The target is a methylated-DNA--[protein]-cysteine S-methyltransferase from Pseudomonadota.

Target sequence: MTNAYSAVMTAPFGVLGLVVRGEALAGVDFLPAATPLVPARDALTREAVRQLGAYFENPRFAFDVPLLIAGTEFQKRVWALMCAIPVGAAKSYGEAARDLKSAARAVGGACGANPLAIVIPCHRIVAARGLGGFMGRTVDDTLKIKRWLLQHEGYPGVN

Starting minibinder sequence: MAEIPFEEALRILKRAFRELGLTDYEEIVEWLEENAKQFTLNFQMRLFLFIEAMADEEDEDDDR

All structures and changes in binding described here are predicted by a computational model, and none is measured.

The first variant carries Y25L, in helix 2 of the binder, where the tyrosine rests against target F134. Predicted binding is about the same, so the starting design remains the current lead. The leucine finds no steady partner, while binder V29 gains a contact with target M135 and binder E52 loses one with target V126. The tyrosine's contact with F134 appears to be dispensable in this setting.

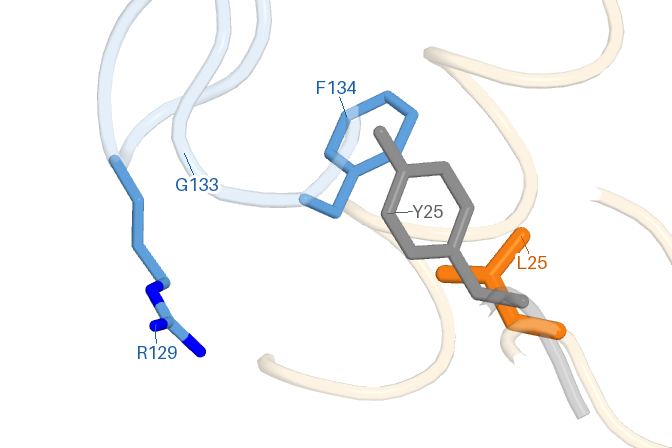
Y25L beside target R129, G133 and F134, with the old side chain in gray, the new one in orange and target residues in blue. Each close-up shows one of several predicted models, with close polar atoms joined by dashes; the text goes by what most predictions agree on, which may be fewer bonds.

F50Y adds a hydroxyl to a helix 3 ring that lies against target R105 and G108. Predicted binding is stronger, and this variant becomes the current lead. The tyrosine keeps both partners, while binder F48 loses its contact with target T142. A ring with a polar edge may suit the neighborhood of an arginine, but no new hydrogen bond appears, and the contacts alone do not explain the gain.

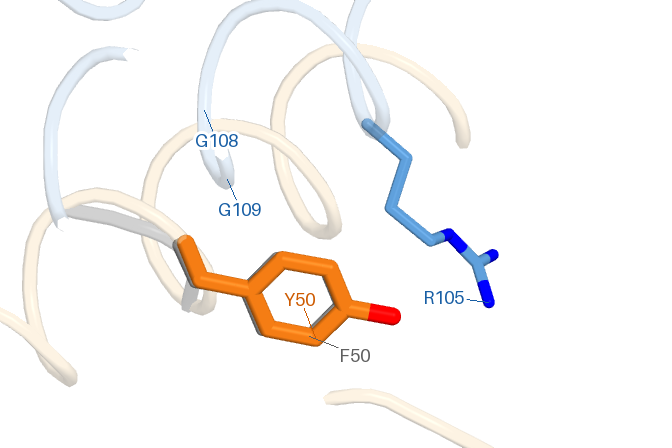
F50Y with target R105, G108 and G109.

In helix 1, F6Y makes the same substitution at a ring that sits on target G112 and A113. The variant has weaker predicted binding and is set aside. The tyrosine touches the same two residues, but helix 2 rearranges its contacts and binder N42 loses a backbone hydrogen bond to target F30. Glycine and alanine offer no polar side chain, so the hydroxyl may be shielded from water without finding a partner.

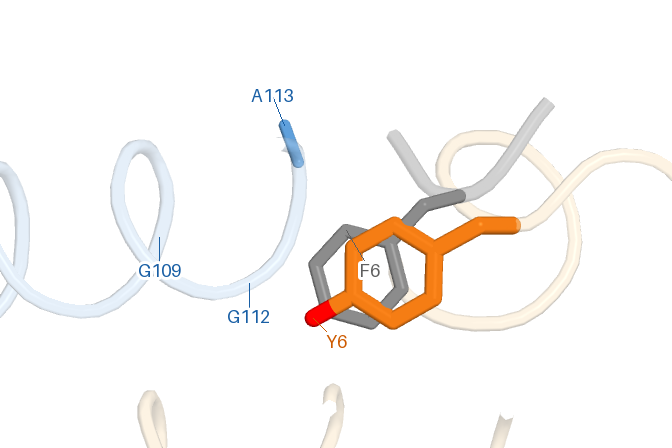
F6Y with target G109, G112 and A113.

L41G removes a side chain at the start of helix 3 that contacts target F30 and L31. Predicted binding is far weaker, and the model cannot place the binder with confidence, so there are no new contacts to interpret. Glycine gives up the hydrophobic contact and also tends to destabilize a helix, and either effect could contribute. The leucine stays.

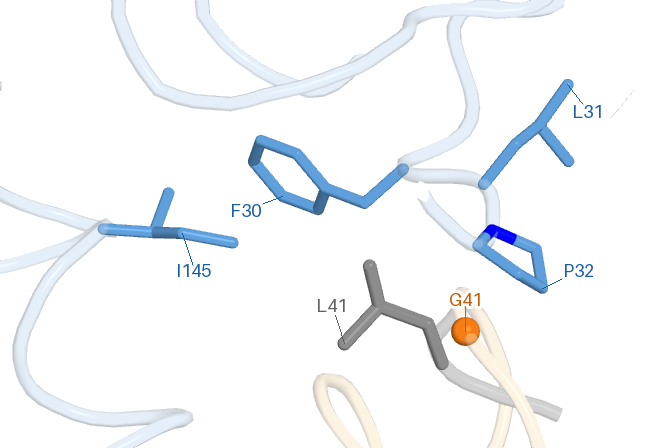
L41G with target F30, L31, P32 and I145.

E52K reverses a charge in helix 3. The glutamate forms a salt bridge with target K146, lies against target Y93 and A127, and hydrogen bonds to Y93 and the A127 backbone. With lysine, predicted binding is much weaker, no reliable complex emerges, and the mutation is dropped. A likely cause is that lysine cannot accept hydrogen bonds as the carboxylate does, and brings a positive charge close to that of target K146.

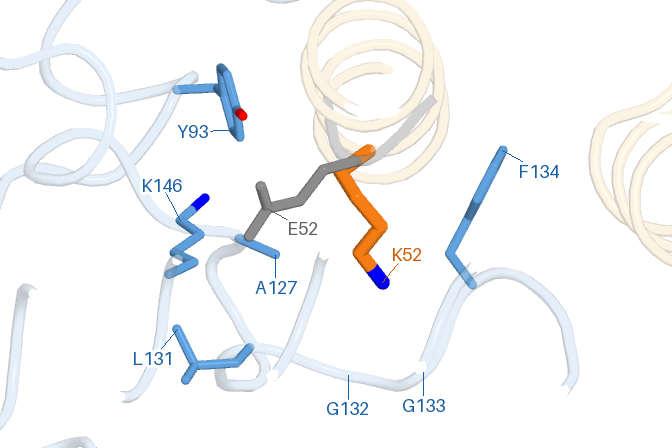
E52K with target Y93, A127, L131, G132, G133, F134 and K146.

Binder M54, also in helix 3, leans on target R105, and M54E replaces it with an acidic residue. The result is far weaker predicted binding, with no trustworthy arrangement of the two proteins, so methionine is retained. Although glutamate can pair with arginine, this position may need a nonpolar surface to lie along the arginine side chain. Another negative charge near binder E57 could also be unfavorable.

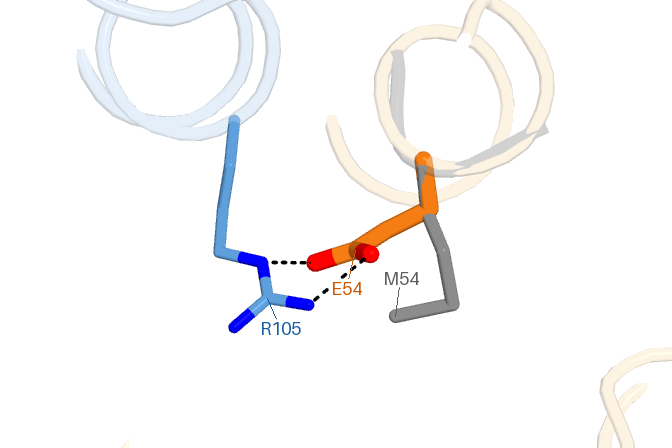
M54E with target R105.

A53M lengthens a small helix 3 side chain that touches target Y93. Predicted binding becomes much weaker, and the binder's placement is uncertain. The helix probably approaches the target so closely here that a methyl group fits and a methionine does not. The current lead keeps its alanine.

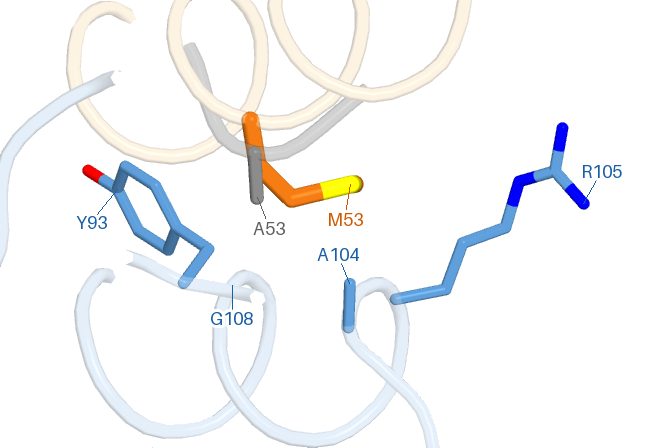
A53M with target Y93, A104, R105 and G108.

Near the end of helix 3, E60D shortens a glutamate that only grazes target G94 in the current lead. Predicted binding is essentially unchanged, and the mutation is not carried forward. The aspartate makes no lasting contact, while binder V29 picks up one with target F134. This peripheral position seems to tolerate either acid.

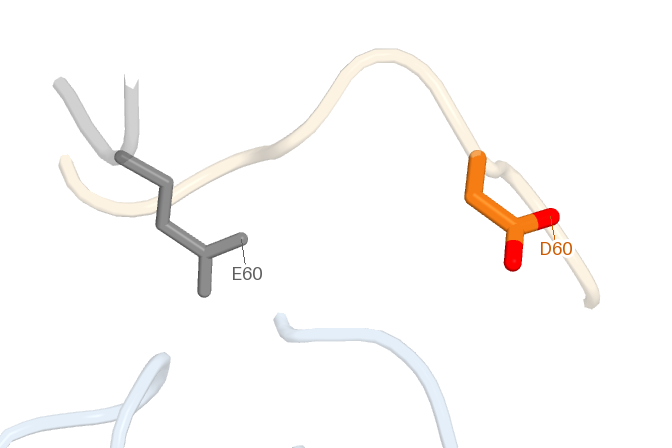
E60D, with the old binder laid onto the new pose and no target residue close enough to be drawn.

R46A trims a helix 3 arginine that forms a salt bridge with target D29 and touches target G112. This gives weaker predicted binding, so the arginine is kept. Alanine still reaches G112, but the salt bridge is gone. Elsewhere, binder L32 and F48 gain contacts, while binder E33 loses its contact with target G136 and a hydrogen bond to the target R137 backbone. The missing charge pair is the simplest explanation for the decline.

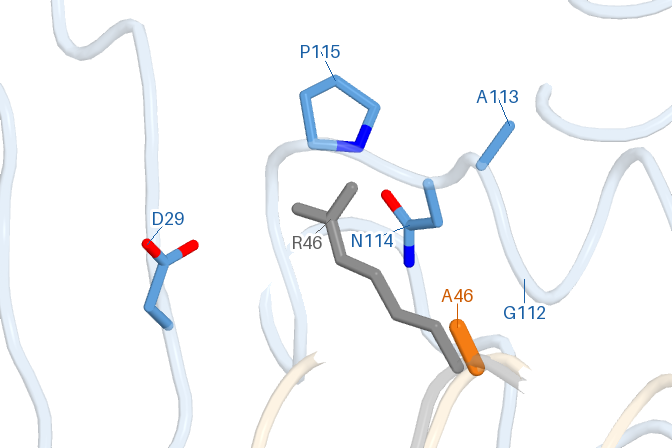
R46A with target D29, G112, A113, N114 and P115.

E57D shortens a helix 3 glutamate that lies against target A104 and R105, hydrogen bonds to their backbone and forms a salt bridge with R105. There is little change in predicted binding, and the current lead stands. Aspartate loses the hydrogen bonds and the A104 contact, yet still touches R105 and pairs with its charge. That suggests the interaction with the arginine is the more useful part of this residue's role.

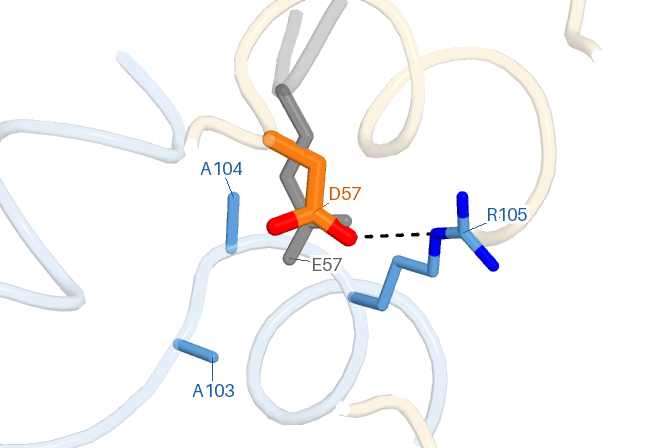
E57D with target A103, A104 and R105.

Y50M exchanges the binder's ring against target R105 and G108 for a flexible chain. Predicted binding is far weaker, the model settles on no dependable complex, and tyrosine remains. Since both phenylalanine and tyrosine are accommodated here, the site probably favors a flat aromatic face, which can lie along an arginine and cover the backbone exposed at a glycine.

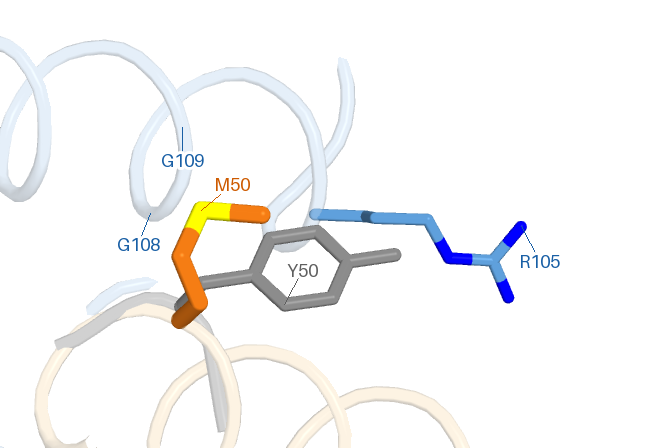
Y50M with target R105, G108 and G109.

In helix 2, V29L enlarges a valine that makes only glancing contact with target F134, G136 and V139. The variant shows stronger predicted binding and becomes the current lead, now V29L/F50Y. Leucine settles against target R137 and V139. Binder Y25 also gains a hydrogen bond to target R129, while binder E33 loses contact with target G136. The longer side chain plausibly closes a gap, and leucine's greater preference for helices may help.

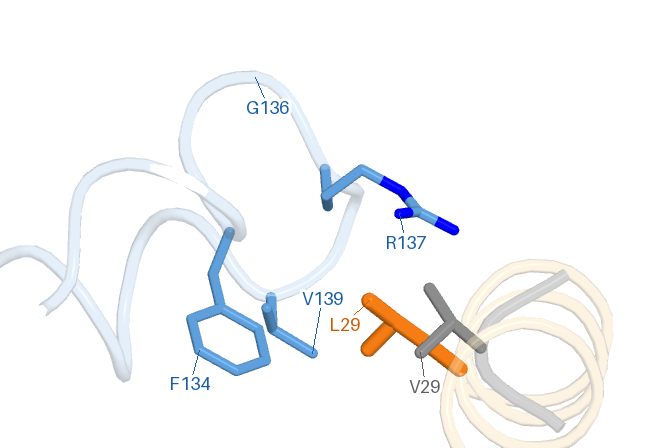
V29L with target F134, G136, R137 and V139.

F6Y is now made in the V29L/F50Y background, where the phenylalanine still rests on target G112 and A113. Predicted binding comes out weaker, and the mutation is discarded. Tyrosine retains both contacts, while binder D56 loses one with target A128. The distant changes differ from those seen with F6Y before, which points toward a local cost of the hydroxyl.

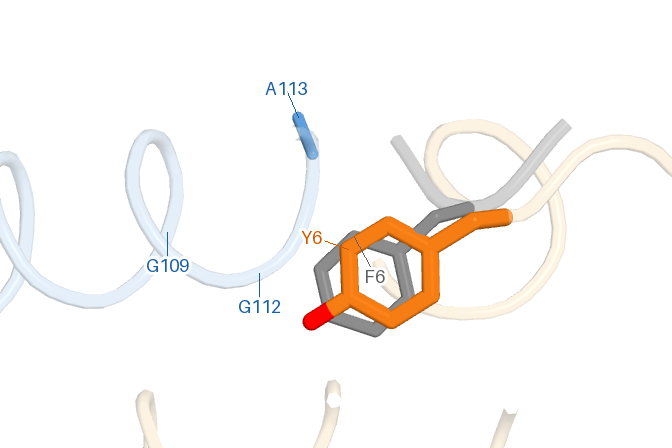
F6Y beside target G109, G112 and A113.

M45F puts an aromatic ring in place of a helix 3 methionine that contacts target F30 and T142. Predicted binding is stronger, making V29L/M45F/F50Y the current lead. Phenylalanine keeps both partners and also reaches target I145 and K146, although binder D56 loses its contact with target A128. The broader, more rigid side chain probably fills this largely nonpolar site more completely.

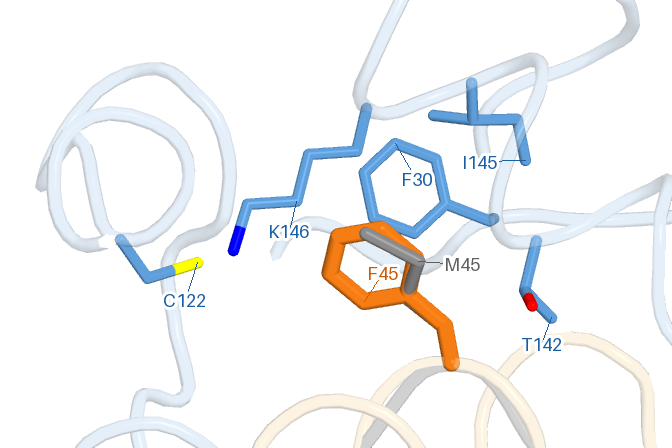
M45F with target F30, C122, T142, I145 and K146.

T23D introduces a charge in a binder loop, at a threonine with no persistent target contact. Predicted binding holds about level, and the mutation is not adopted. The aspartate likewise has no steady partner, as expected of a position outside the interface.

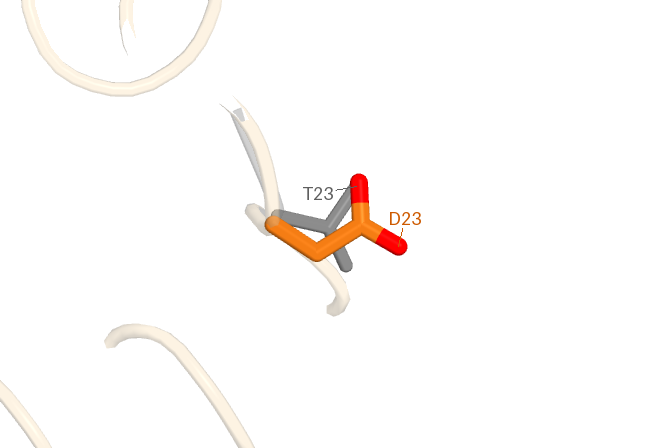
T23D, with no target residue close enough to be drawn.

In the V29L/M45F/F50Y background, F6Y again alters the ring lying on target G112 and A113. Predicted binding is weaker, so phenylalanine stays. The tyrosine has the same partners, and binder R46 gains a hydrogen bond to the target G112 backbone, so the contacts do not account for the loss. The same result in three backgrounds suggests that this patch prefers a ring without a polar tip.

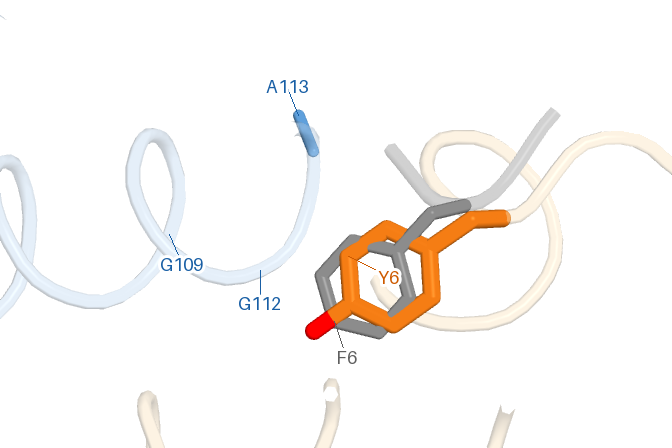
F6Y next to target G109, G112 and A113.

E52Y replaces the binder glutamate that pairs with target K146 and hydrogen bonds to target Y93 and the A127 backbone. In the current lead it also touches target V126 and F134. The mutation leaves predicted binding weaker and is not kept. Tyrosine contacts Y93 and F134 but makes none of the polar interactions. Binder F48 loses contact with target F134 and L143, and binder E33 with target T138, while binder D56 regains target A128. Together with E52K, this suggests that the site favors a carboxylate, and that a neutral ring is less disruptive than a positive charge.

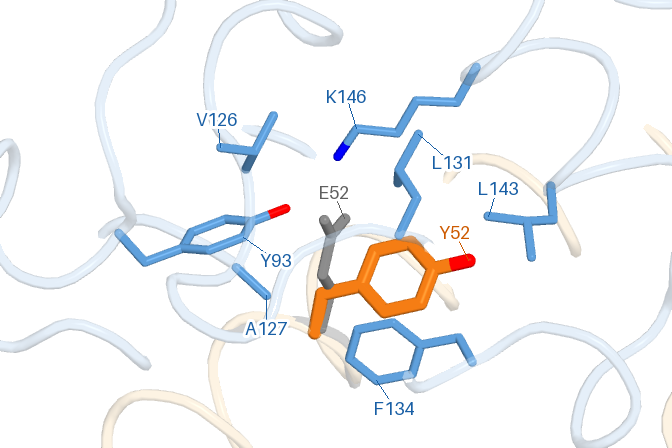
E52Y with target Y93, V126, A127, L131, F134, L143 and K146.

E30R reverses the charge of a helix 2 residue that just brushes target R137. Predicted binding is about the same, and the current lead is unchanged. The new arginine is also in only marginal contact with R137, probably too loosely engaged for its charge to matter.

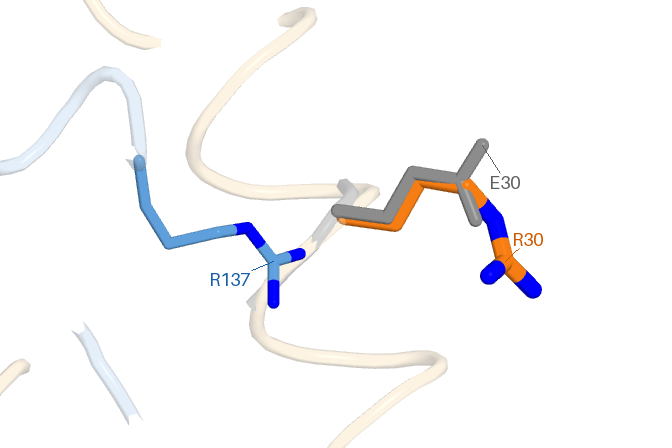
E30R with target R137.

The best design overall is V29L/M45F/F50Y, whose predicted binding is far stronger than that of the starting design and whose interface is modelled with confidence.

Final sequence: MAEIPFEEALRILKRAFRELGLTDYEEILEWLEENAKQFTLNFQFRLFLYIEAMADEEDEDDDR

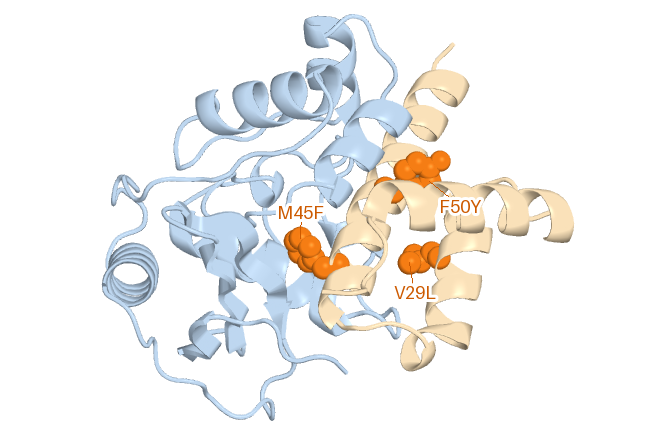
The whole final complex, with the target in pale blue, the binder in pale orange and the side chains changed by V29L/M45F/F50Y as orange spheres.

The predictions favor a binder whose interface is carried mainly by helix 3. Its nonpolar positions do best with leucine at 41 against target F30 and L31, phenylalanine at 45 among target F30, T142, I145 and K146, a small alanine at 53 against target Y93, and methionine at 54 along target R105. Position 50 calls for an aromatic ring over target R105 and G108, with tyrosine the best of those tried. The favored charges are arginine at 46 for target D29 and glutamate at 52 for target K146 and Y93, while either acid serves at 57 beside target R105. Binder N42, L49 and D56 also make hydrogen bonds in the model, but no variant tests them.

Outside helix 3, the predictions favor phenylalanine at binder position 6 and leucine at 29, and are indifferent to the substitutions tried at 23, 25 and 30, as they are at the peripheral position 60. The changes they disfavor are a hydroxyl on the ring at 6, glycine at 41, loss of the charge pair at 46 or 52, a flexible chain in place of the ring at 50, added bulk at 53 and an acid at 54.